A tyrosine in a surface loop, flanked by antibody side chains from both the heavy and light chains, was the most distinctive residue of this site. The target was a carrier domain-containing protein from Pseudomonas, possibly just one domain of it, and the binder was an antibody Fv. None of these antibodies was made or assayed, so every structure and outcome is a prediction.

Target sequence: MNSAQVQEEVSLLWRKVLPEGEFDQYSDFISAGGNSLKVISLFVQIMKKFNVKLEIKNFARLNTINNQADFISNEIRRRNA

Starting Fv: VH: QVQLQQSGADLVRPGASVKLSCTASGFNIYYYSIHWVKQRPEQGLEWIGRISAYKGSTKYAPKFQDKATLTADTSSNTAYLQLSSLTSEDTAVYYCGRQRPLESWGQGTTLTVSS VL: DIVMTQSQKLMSTSVGDRVSITCKASQIVINNVAWYQQKPGQSPKPLIYLAYKRHTGVPDRFTGSGSGTDFTLTINNVQSDDLADYFCLQFFNFPSTFGAGTKLELK

Co-folded model of the target and the binder:
Amino acid sequence: MNSAQVQEEVSLLWRKVLPEGEFDQYSDFISAGGNSLKVISLFVQIMKKFNVKLEIKNFARLNTINNQADFISNEIRRRNA
Amino acid sequence: QVQLQQSGADLVRPGASVKLSCTASGFNIYYYSIHWVKQRPEQGLEWIGRISAYKGSTKYAPKFQDKATLTADTSSNTAYLQLSSLTSEDTAVYYCGRQRPLESWGQGTTLTVSS
Amino acid sequence: DIVMTQSQKLMSTSVGDRVSITCKASQIVINNVAWYQQKPGQSPKPLIYLAYKRHTGVPDRFTGSGSGTDFTLTINNVQSDDLADYFCLQFFNFPSTFGAGTKLELK
Repeated sequence: MNSAQVQEEVSLLWRKVLPEGEFDQYSDFISAGGNSLKVISLFVQIMKKFNVKLEIKNFARLNTINNQADFISNEIRRRNA
Repeated sequence: QVQLQQSGADLVRPGASVKLSCTASGFNIYYYSIHWVKQRPEQGLEWIGRISAYKGSTKYAPKFQDKATLTADTSSNTAYLQLSSLTSEDTAVYYCGRQRPLESWGQGTTLTVSS
Repeated sequence: DIVMTQSQKLMSTSVGDRVSITCKASQIVINNVAWYQQKPGQSPKPLIYLAYKRHTGVPDRFTGSGSGTDFTLTINNVQSDDLADYFCLQFFNFPSTFGAGTKLELK
């Protein structure tokens, strides 16, 4: 799965968690209508979808689709290396 | 690979409407927003609005709220900018772009509004 | 609306020089600024996003800096191919807004 495909899939997960939110790849999840419970829901879905580990304490660095997709893409490359 | 192909130049009369197209290749517009920008030599670049093809959600700059209508057709991978009640102020080059902050641009469509 | 001010409309330079093009936002935009290059008859080409990150294929002699309200695009070792208009864009708040542009020309 390439970086563009990861970003597309992460975007779909955001739309499931924030069905009324307006956002793009640089939007902050909290500013787009998220909260701590929705962060947990989002991270659980990401971990299941991509088979990667996420920690809530790292949310500040993983607050956007762009940052999440970059992290996920790097983890997938490292796993396949 | 990522490309946005815009419709050709158009010459229209004042008072008419026009619909400009922006067809994507190399990506599916369903997952992205398409932004539109107007460029005039003396007015510079002006952001018109964007459409998120997922639900057809739109957002417009206030000055374009009553001028522009954005739509998208995911089956043809195409976004549209409709401009109504055309005046000479609408003579410009119109660009489409993928995502904020417009990371890919179409080649532009020149619109001329003339009697 | 956030106003993006490029105070220099025209800059003259020589090949090999270092040029800095500035852009000032009317309010804090954190680092949500992008830079574009446009040549006559062409669409804008993305150079920099998030104030400092280069787009793929952009030479490393193009660097972006700044945060908050004051932003700079620096071109090191200017080449003749760098003759163009340069625009900043804030994408912090809707509507996104562009600077009026800075034209770079060779002496």

Residues are numbered sequentially along each chain, not by an antibody scheme. The tyrosine, target Y26, lay in a loop with E22, D24 and Q25, while a target helix presented E8, L12 and R15. Each design was built on, and compared with, the best so far, called the reference.

## Design 1: heavy-chain S52N/K55E, light-chain F91L

Originally, heavy-chain S52 grazed target R15, heavy-chain K55 hydrogen-bonded to the backbone of target P19, and light-chain F91 rested against target Y26. The design scored below the reference. The pose shifted, those contacts disappeared, and heavy-chain R100 lost its salt bridge to target D24. Glutamate may have suited the acidic loop poorly, but no mutation was tested alone.

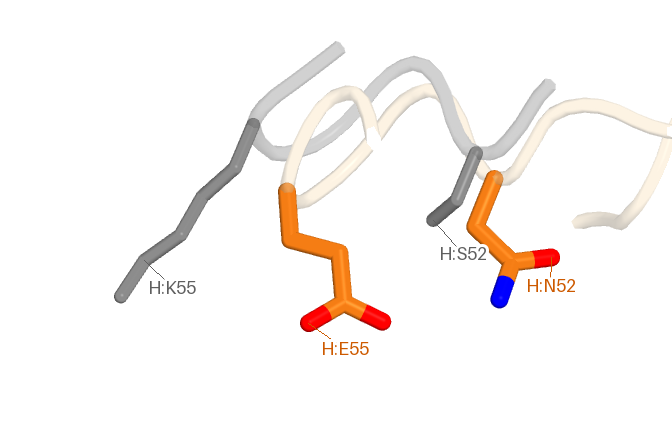
Heavy-chain K55E and S52N, with the old binder laid onto the new pose; old side chains are gray, new ones orange and target residues blue, though none is close enough to appear here. Dashes in these pictures mark polar contacts in a single prediction; the description keeps to bonds found in a majority of the models.

## Design 2: heavy-chain L102F

This CDR-H3 leucine had no lasting contact with the target. With phenylalanine, predicted affinity increased, and the design became the reference. The ring made no lasting contact either, suggesting an indirect effect on loop positioning. Heavy-chain Y30 and Y54 now met target L12, and heavy-chain E103 hydrogen-bonded to target Y26, although the bond to target P19 and some packing on target Q25 were lost.

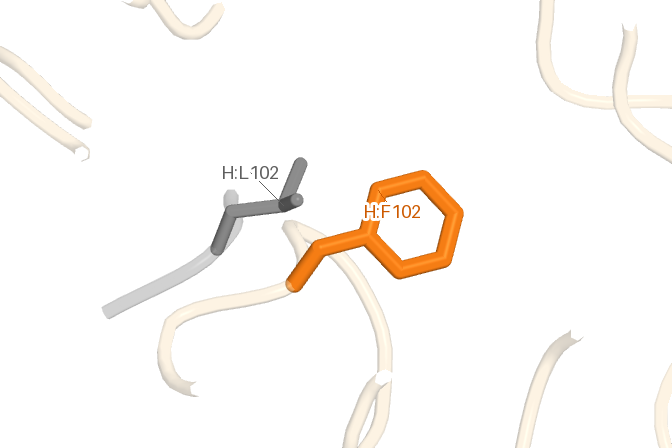
Heavy-chain L102F, with no target residue near enough to draw.

## Design 3: heavy-chain Y31V

In CDR-H1, Y31 lay against target E8 and L12. Predicted affinity decreased sharply. Valine still touched both and added a backbone hydrogen bond to target R15, but heavy-chain Y32 lost its bond to E8, and heavy-chain Y54 left L12. The short, branched side chain probably changed how its neighbours met the helix.

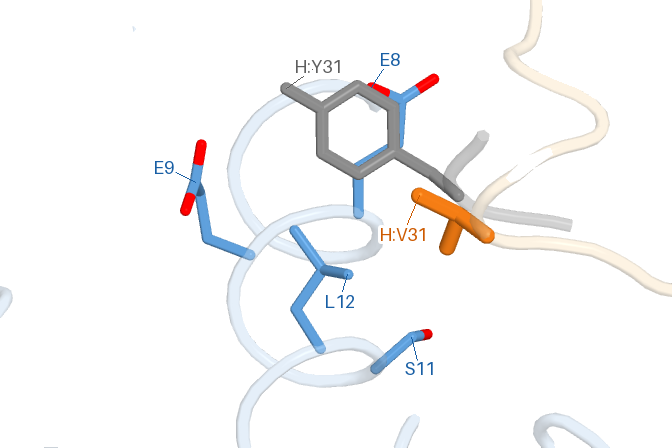
Heavy-chain Y31V beside target E8, E9, S11 and L12.

## Design 4: heavy-chain Y30R/Q99V, light-chain Y49W

Heavy-chain Y30 touched target L12, heavy-chain Q99 hydrogen-bonded to target Q25, and light-chain Y49, a framework residue, leaned on target Y26. This combination scored far below the reference. No reliable binding pose emerged, so contacts could not identify the cause.

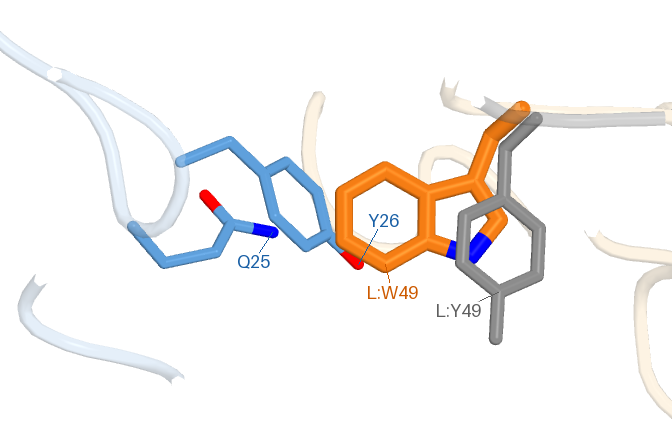
Light-chain Y49W laid onto the earlier pose, near target Q25 and Y26.

## Design 5: heavy-chain Y30N, light-chain Y49F

The same tyrosines, against target L12 and Y26 respectively, received different replacements. Predicted affinity decreased greatly. Light-chain F49 kept its packing, whereas heavy-chain N30 no longer held the target. Losing aromatic cover over L12 was a plausible cause, although the missing light-chain hydroxyl could also have mattered.

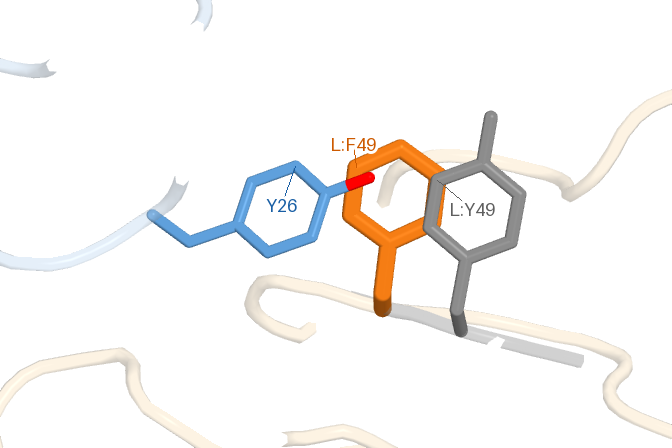
Light-chain Y49F beside target Y26.

## Design 6: heavy-chain Y31A, light-chain N32Y

Heavy-chain Y31 covered target E8 and L12, while light-chain N32 in CDR-L1 only brushed target Y26. The pair scored above the reference and was carried forward. Light-chain Y32 packed against Y26 and hydrogen-bonded to its backbone. Heavy-chain A31 still touched L12 and bonded through its backbone to target R15. The new aromatic contact may have outweighed the ring removed, though neither mutation was isolated.

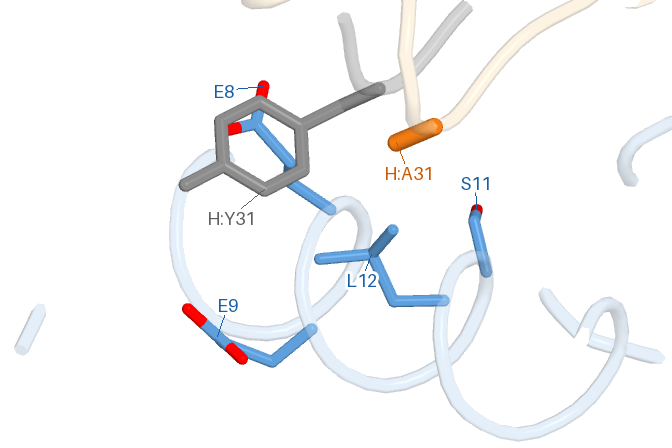
Heavy-chain Y31A with target E8, E9, S11 and L12.

## Design 7: heavy-chain P101E

This CDR-H3 proline sat against target Y26. The glutamate design scored far below the reference, despite keeping that packing and adding hydrogen bonds to target Q25 and Y26. The pose shifted, trading contacts along the site: heavy-chain N28 and S52, for example, lost their bonds to target E8 and R15. In this background, the rearrangement may have cost more than the new bonds returned.

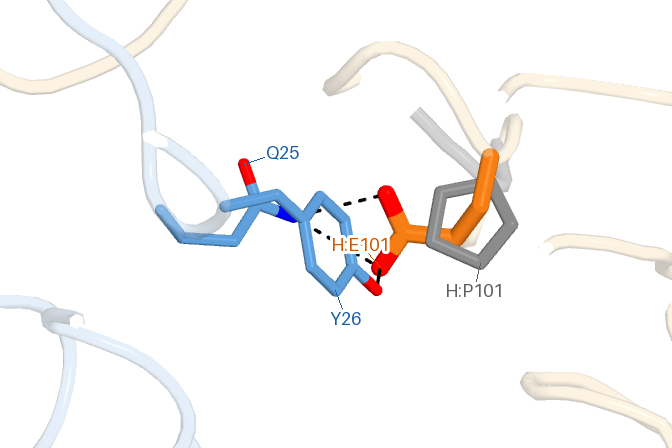
Heavy-chain P101E near target Q25 and Y26, with the old binder laid onto the new pose.

## Design 8: heavy-chain Y32R

Heavy-chain Y32 rested on target E8. Arginine brought a large decrease in predicted affinity, and the complex could not be modelled with confidence. Although arginine can pair with glutamate, the flat ring apparently supplied something that an opposite charge could not.

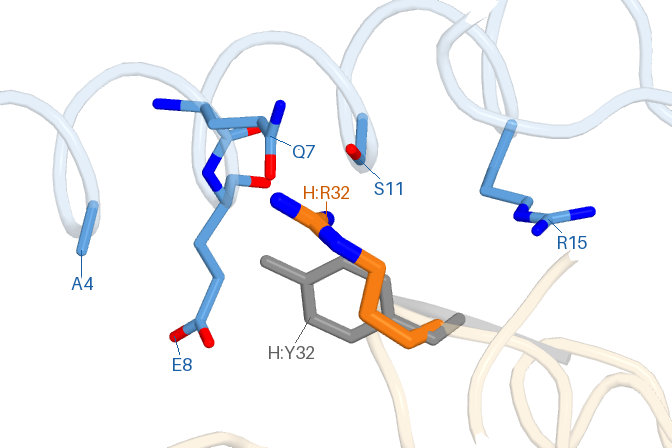
Heavy-chain Y32R laid onto the earlier pose, near target Q7, E8, S11 and R15.

## Design 9: heavy-chain A31Y/S52L, light-chain Y52F

Heavy-chain A31 touched target L12, and both its backbone and heavy-chain S52 hydrogen-bonded to target R15; light-chain Y52 had no persistent contact. Predicted affinity increased, giving a new reference. In a shifted pose, the restored tyrosine covered target E8 and L12, heavy-chain Y32 regained its bond to E8, and heavy-chain L52 lay against target E22. Light-chain F52 remained unengaged. Fuller packing across helix and loop probably helped, but the credit could not be divided.

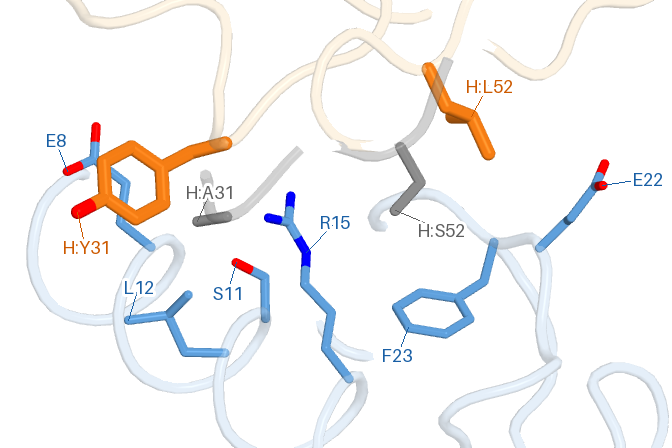
Heavy-chain A31Y/S52L with target E8, L12, R15 and E22.

## Design 10: heavy-chain Y54Q/K55S/S57R

In CDR-H2, Y54 lay along target R15, while K55 and S57 hydrogen-bonded to the target's G21 backbone and E22 respectively. The design scored far below the reference and gave no dependable pose. Replacing these residues together may have removed too much of this CDR's support.

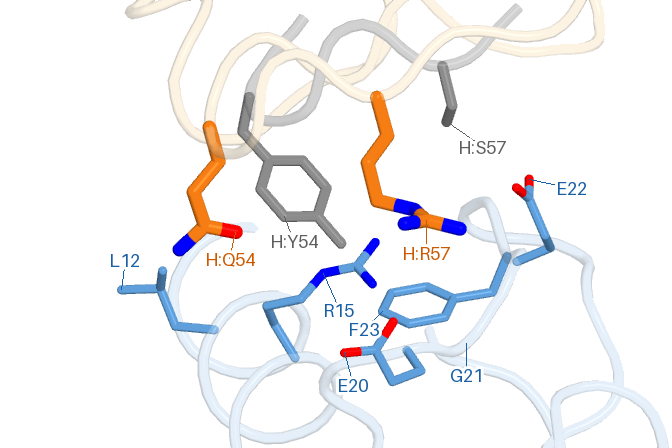
Heavy-chain Y54Q and S57R near target R15, E20, G21 and E22.

## Design 11: heavy-chain P101E

The proline, still against target Y26, was again changed to glutamate, now on design 9. Predicted affinity increased, and the mutation was kept. E101 again packed against target Y26 and hydrogen-bonded to target Q25 and Y26, but this time the pose held. Heavy-chain Q99 gained a bond to Q25, though other contacts went, including the salt bridge from heavy-chain R50 to target E22. The intervening mutations had probably positioned the antibody to accept glutamate: a mutation's value can depend on its background.

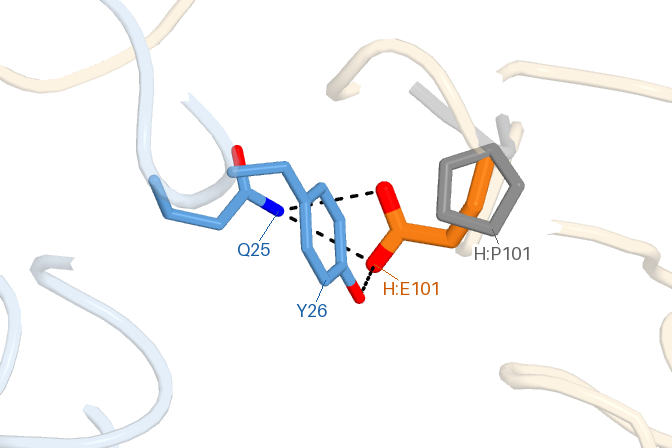
Heavy-chain P101E beside target Q25 and Y26.

## Design 12: heavy-chain Q99N

Q99 both touched and hydrogen-bonded to target Q25. The shorter amide scored about level with the reference and was not adopted. Asparagine kept the packing without the bond, suggesting that this bond contributed little here.

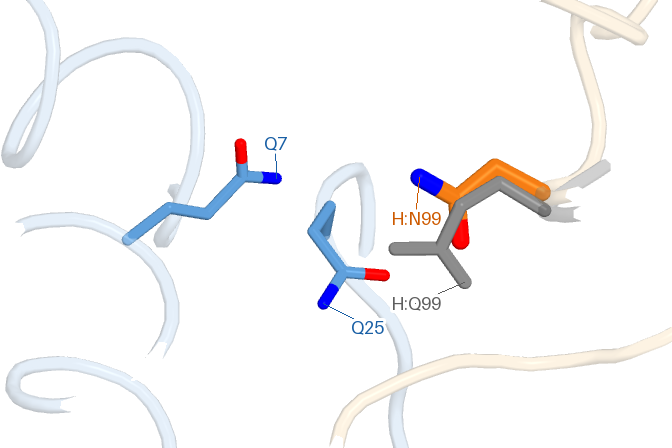
Heavy-chain Q99N with target Q7 and Q25.

## Design 13: heavy-chain Y31W, light-chain Y32F/F91N

Heavy-chain Y31 met target E8 and L12, and both light-chain rings pressed against target Y26. Predicted affinity decreased steeply. The antibody adopted a different pose, with heavy-chain W31 on target S36, V39, I56 and F59, light-chain F32 on target E22, and light-chain N91 disengaged. Loosening the enclosure of Y26 while enlarging position 31 may have favored that other, largely hydrophobic patch.

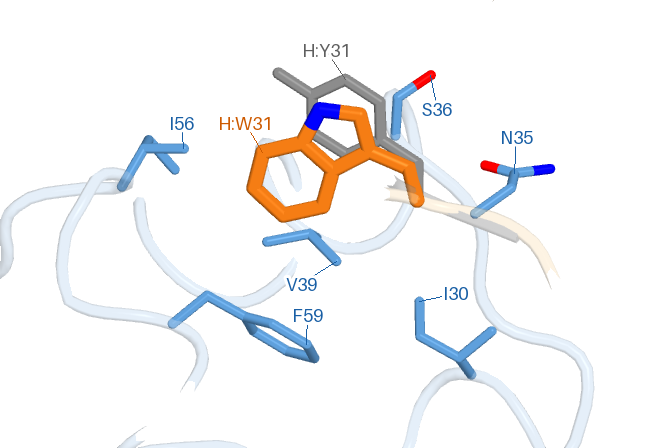
Heavy-chain Y31W near target S36, V39, I56 and F59, with the old binder laid onto the new pose.

## Design 14: heavy-chain Y31V/Q99S/E101V

In the reference, Y31 covered target E8 and L12, Q99 bonded to target Q25, and E101 bonded to target Q25 and Y26. The design scored below it. V31 touched only E8, S99 skimmed Y26, and V101 kept its packing without the hydrogen bonds. Heavy-chain Y32 also left E8. Thinner contact at both helix and loop was the likely cost.

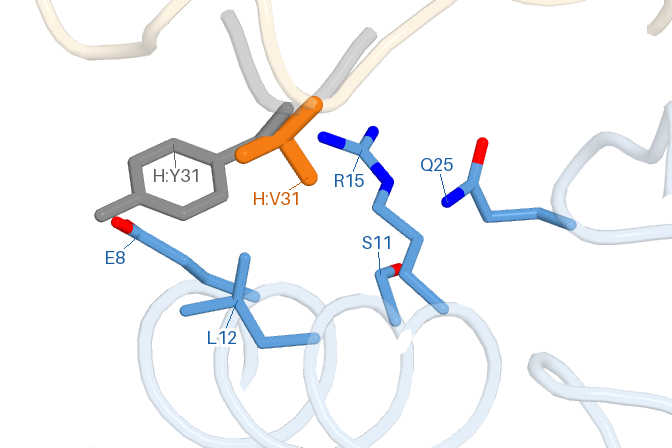
Heavy-chain Y31V with target E8, L12, R15 and Q25.

## Design 15: heavy-chain S33D/R100N, light-chain K53Y

Heavy-chain S33 grazed target D24, and heavy-chain R100 formed a salt bridge with it while touching target Y26. Light-chain K53 paired with target D70. The design scored far below the reference, and its pose was uncertain. Removing those positive charges and adding an acid near D24 probably spoiled the electrostatic match.

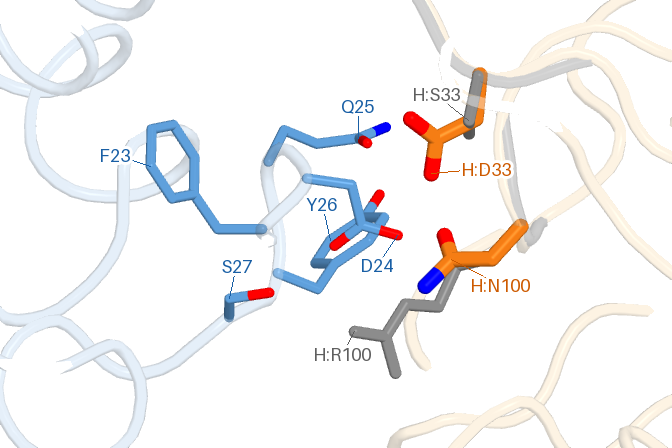
Heavy-chain R100N and S33D laid onto the earlier pose, near target D24, Q25 and Y26.

## What the predictions favored

Design 11 was the best overall, scoring far above the start with a confidently modelled interface. It carried heavy-chain S52L/P101E/L102F and light-chain N32Y/Y52F.

Final Fv: VH: QVQLQQSGADLVRPGASVKLSCTASGFNIYYYSIHWVKQRPEQGLEWIGRILAYKGSTKYAPKFQDKATLTADTSSNTAYLQLSSLTSEDTAVYYCGRQREFESWGQGTTLTVSS VL: DIVMTQSQKLMSTSVGDRVSITCKASQIVINYVAWYQQKPGQSPKPLIYLAFKRHTGVPDRFTGSGSGTDFTLTINNVQSDDLADYFCLQFFNFPSTFGAGTKLELK

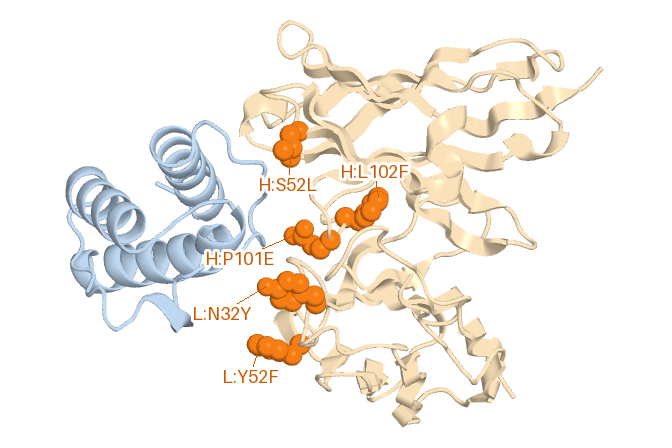
The final complex, with the target pale blue, the binder pale orange and side chains that differ from the start as orange spheres.

The predictions favored enclosing target Y26 with aromatic and aliphatic side chains: light-chain Y32, L50 and F91. On the target helix, they favored tyrosines at heavy-chain 30, 31, 32 and 54. Along the target loop, heavy-chain L52 supplied packing, while heavy-chain K55, S57 and E101 supplied hydrogen bonds, and either amide served at heavy-chain 99. Basic side chains at heavy-chain 100 and light-chain 53 matched target D24 and D70.

Many of these preferences rested on combined mutations. The clearest things to avoid were valine at heavy-chain 31, arginine at heavy-chain 32, and glutamate at heavy-chain 101 in a background where it shifted the pose. More tentatively, the predictions argued against stripping rings from around target Y26 or positive charges from beside the target's acids.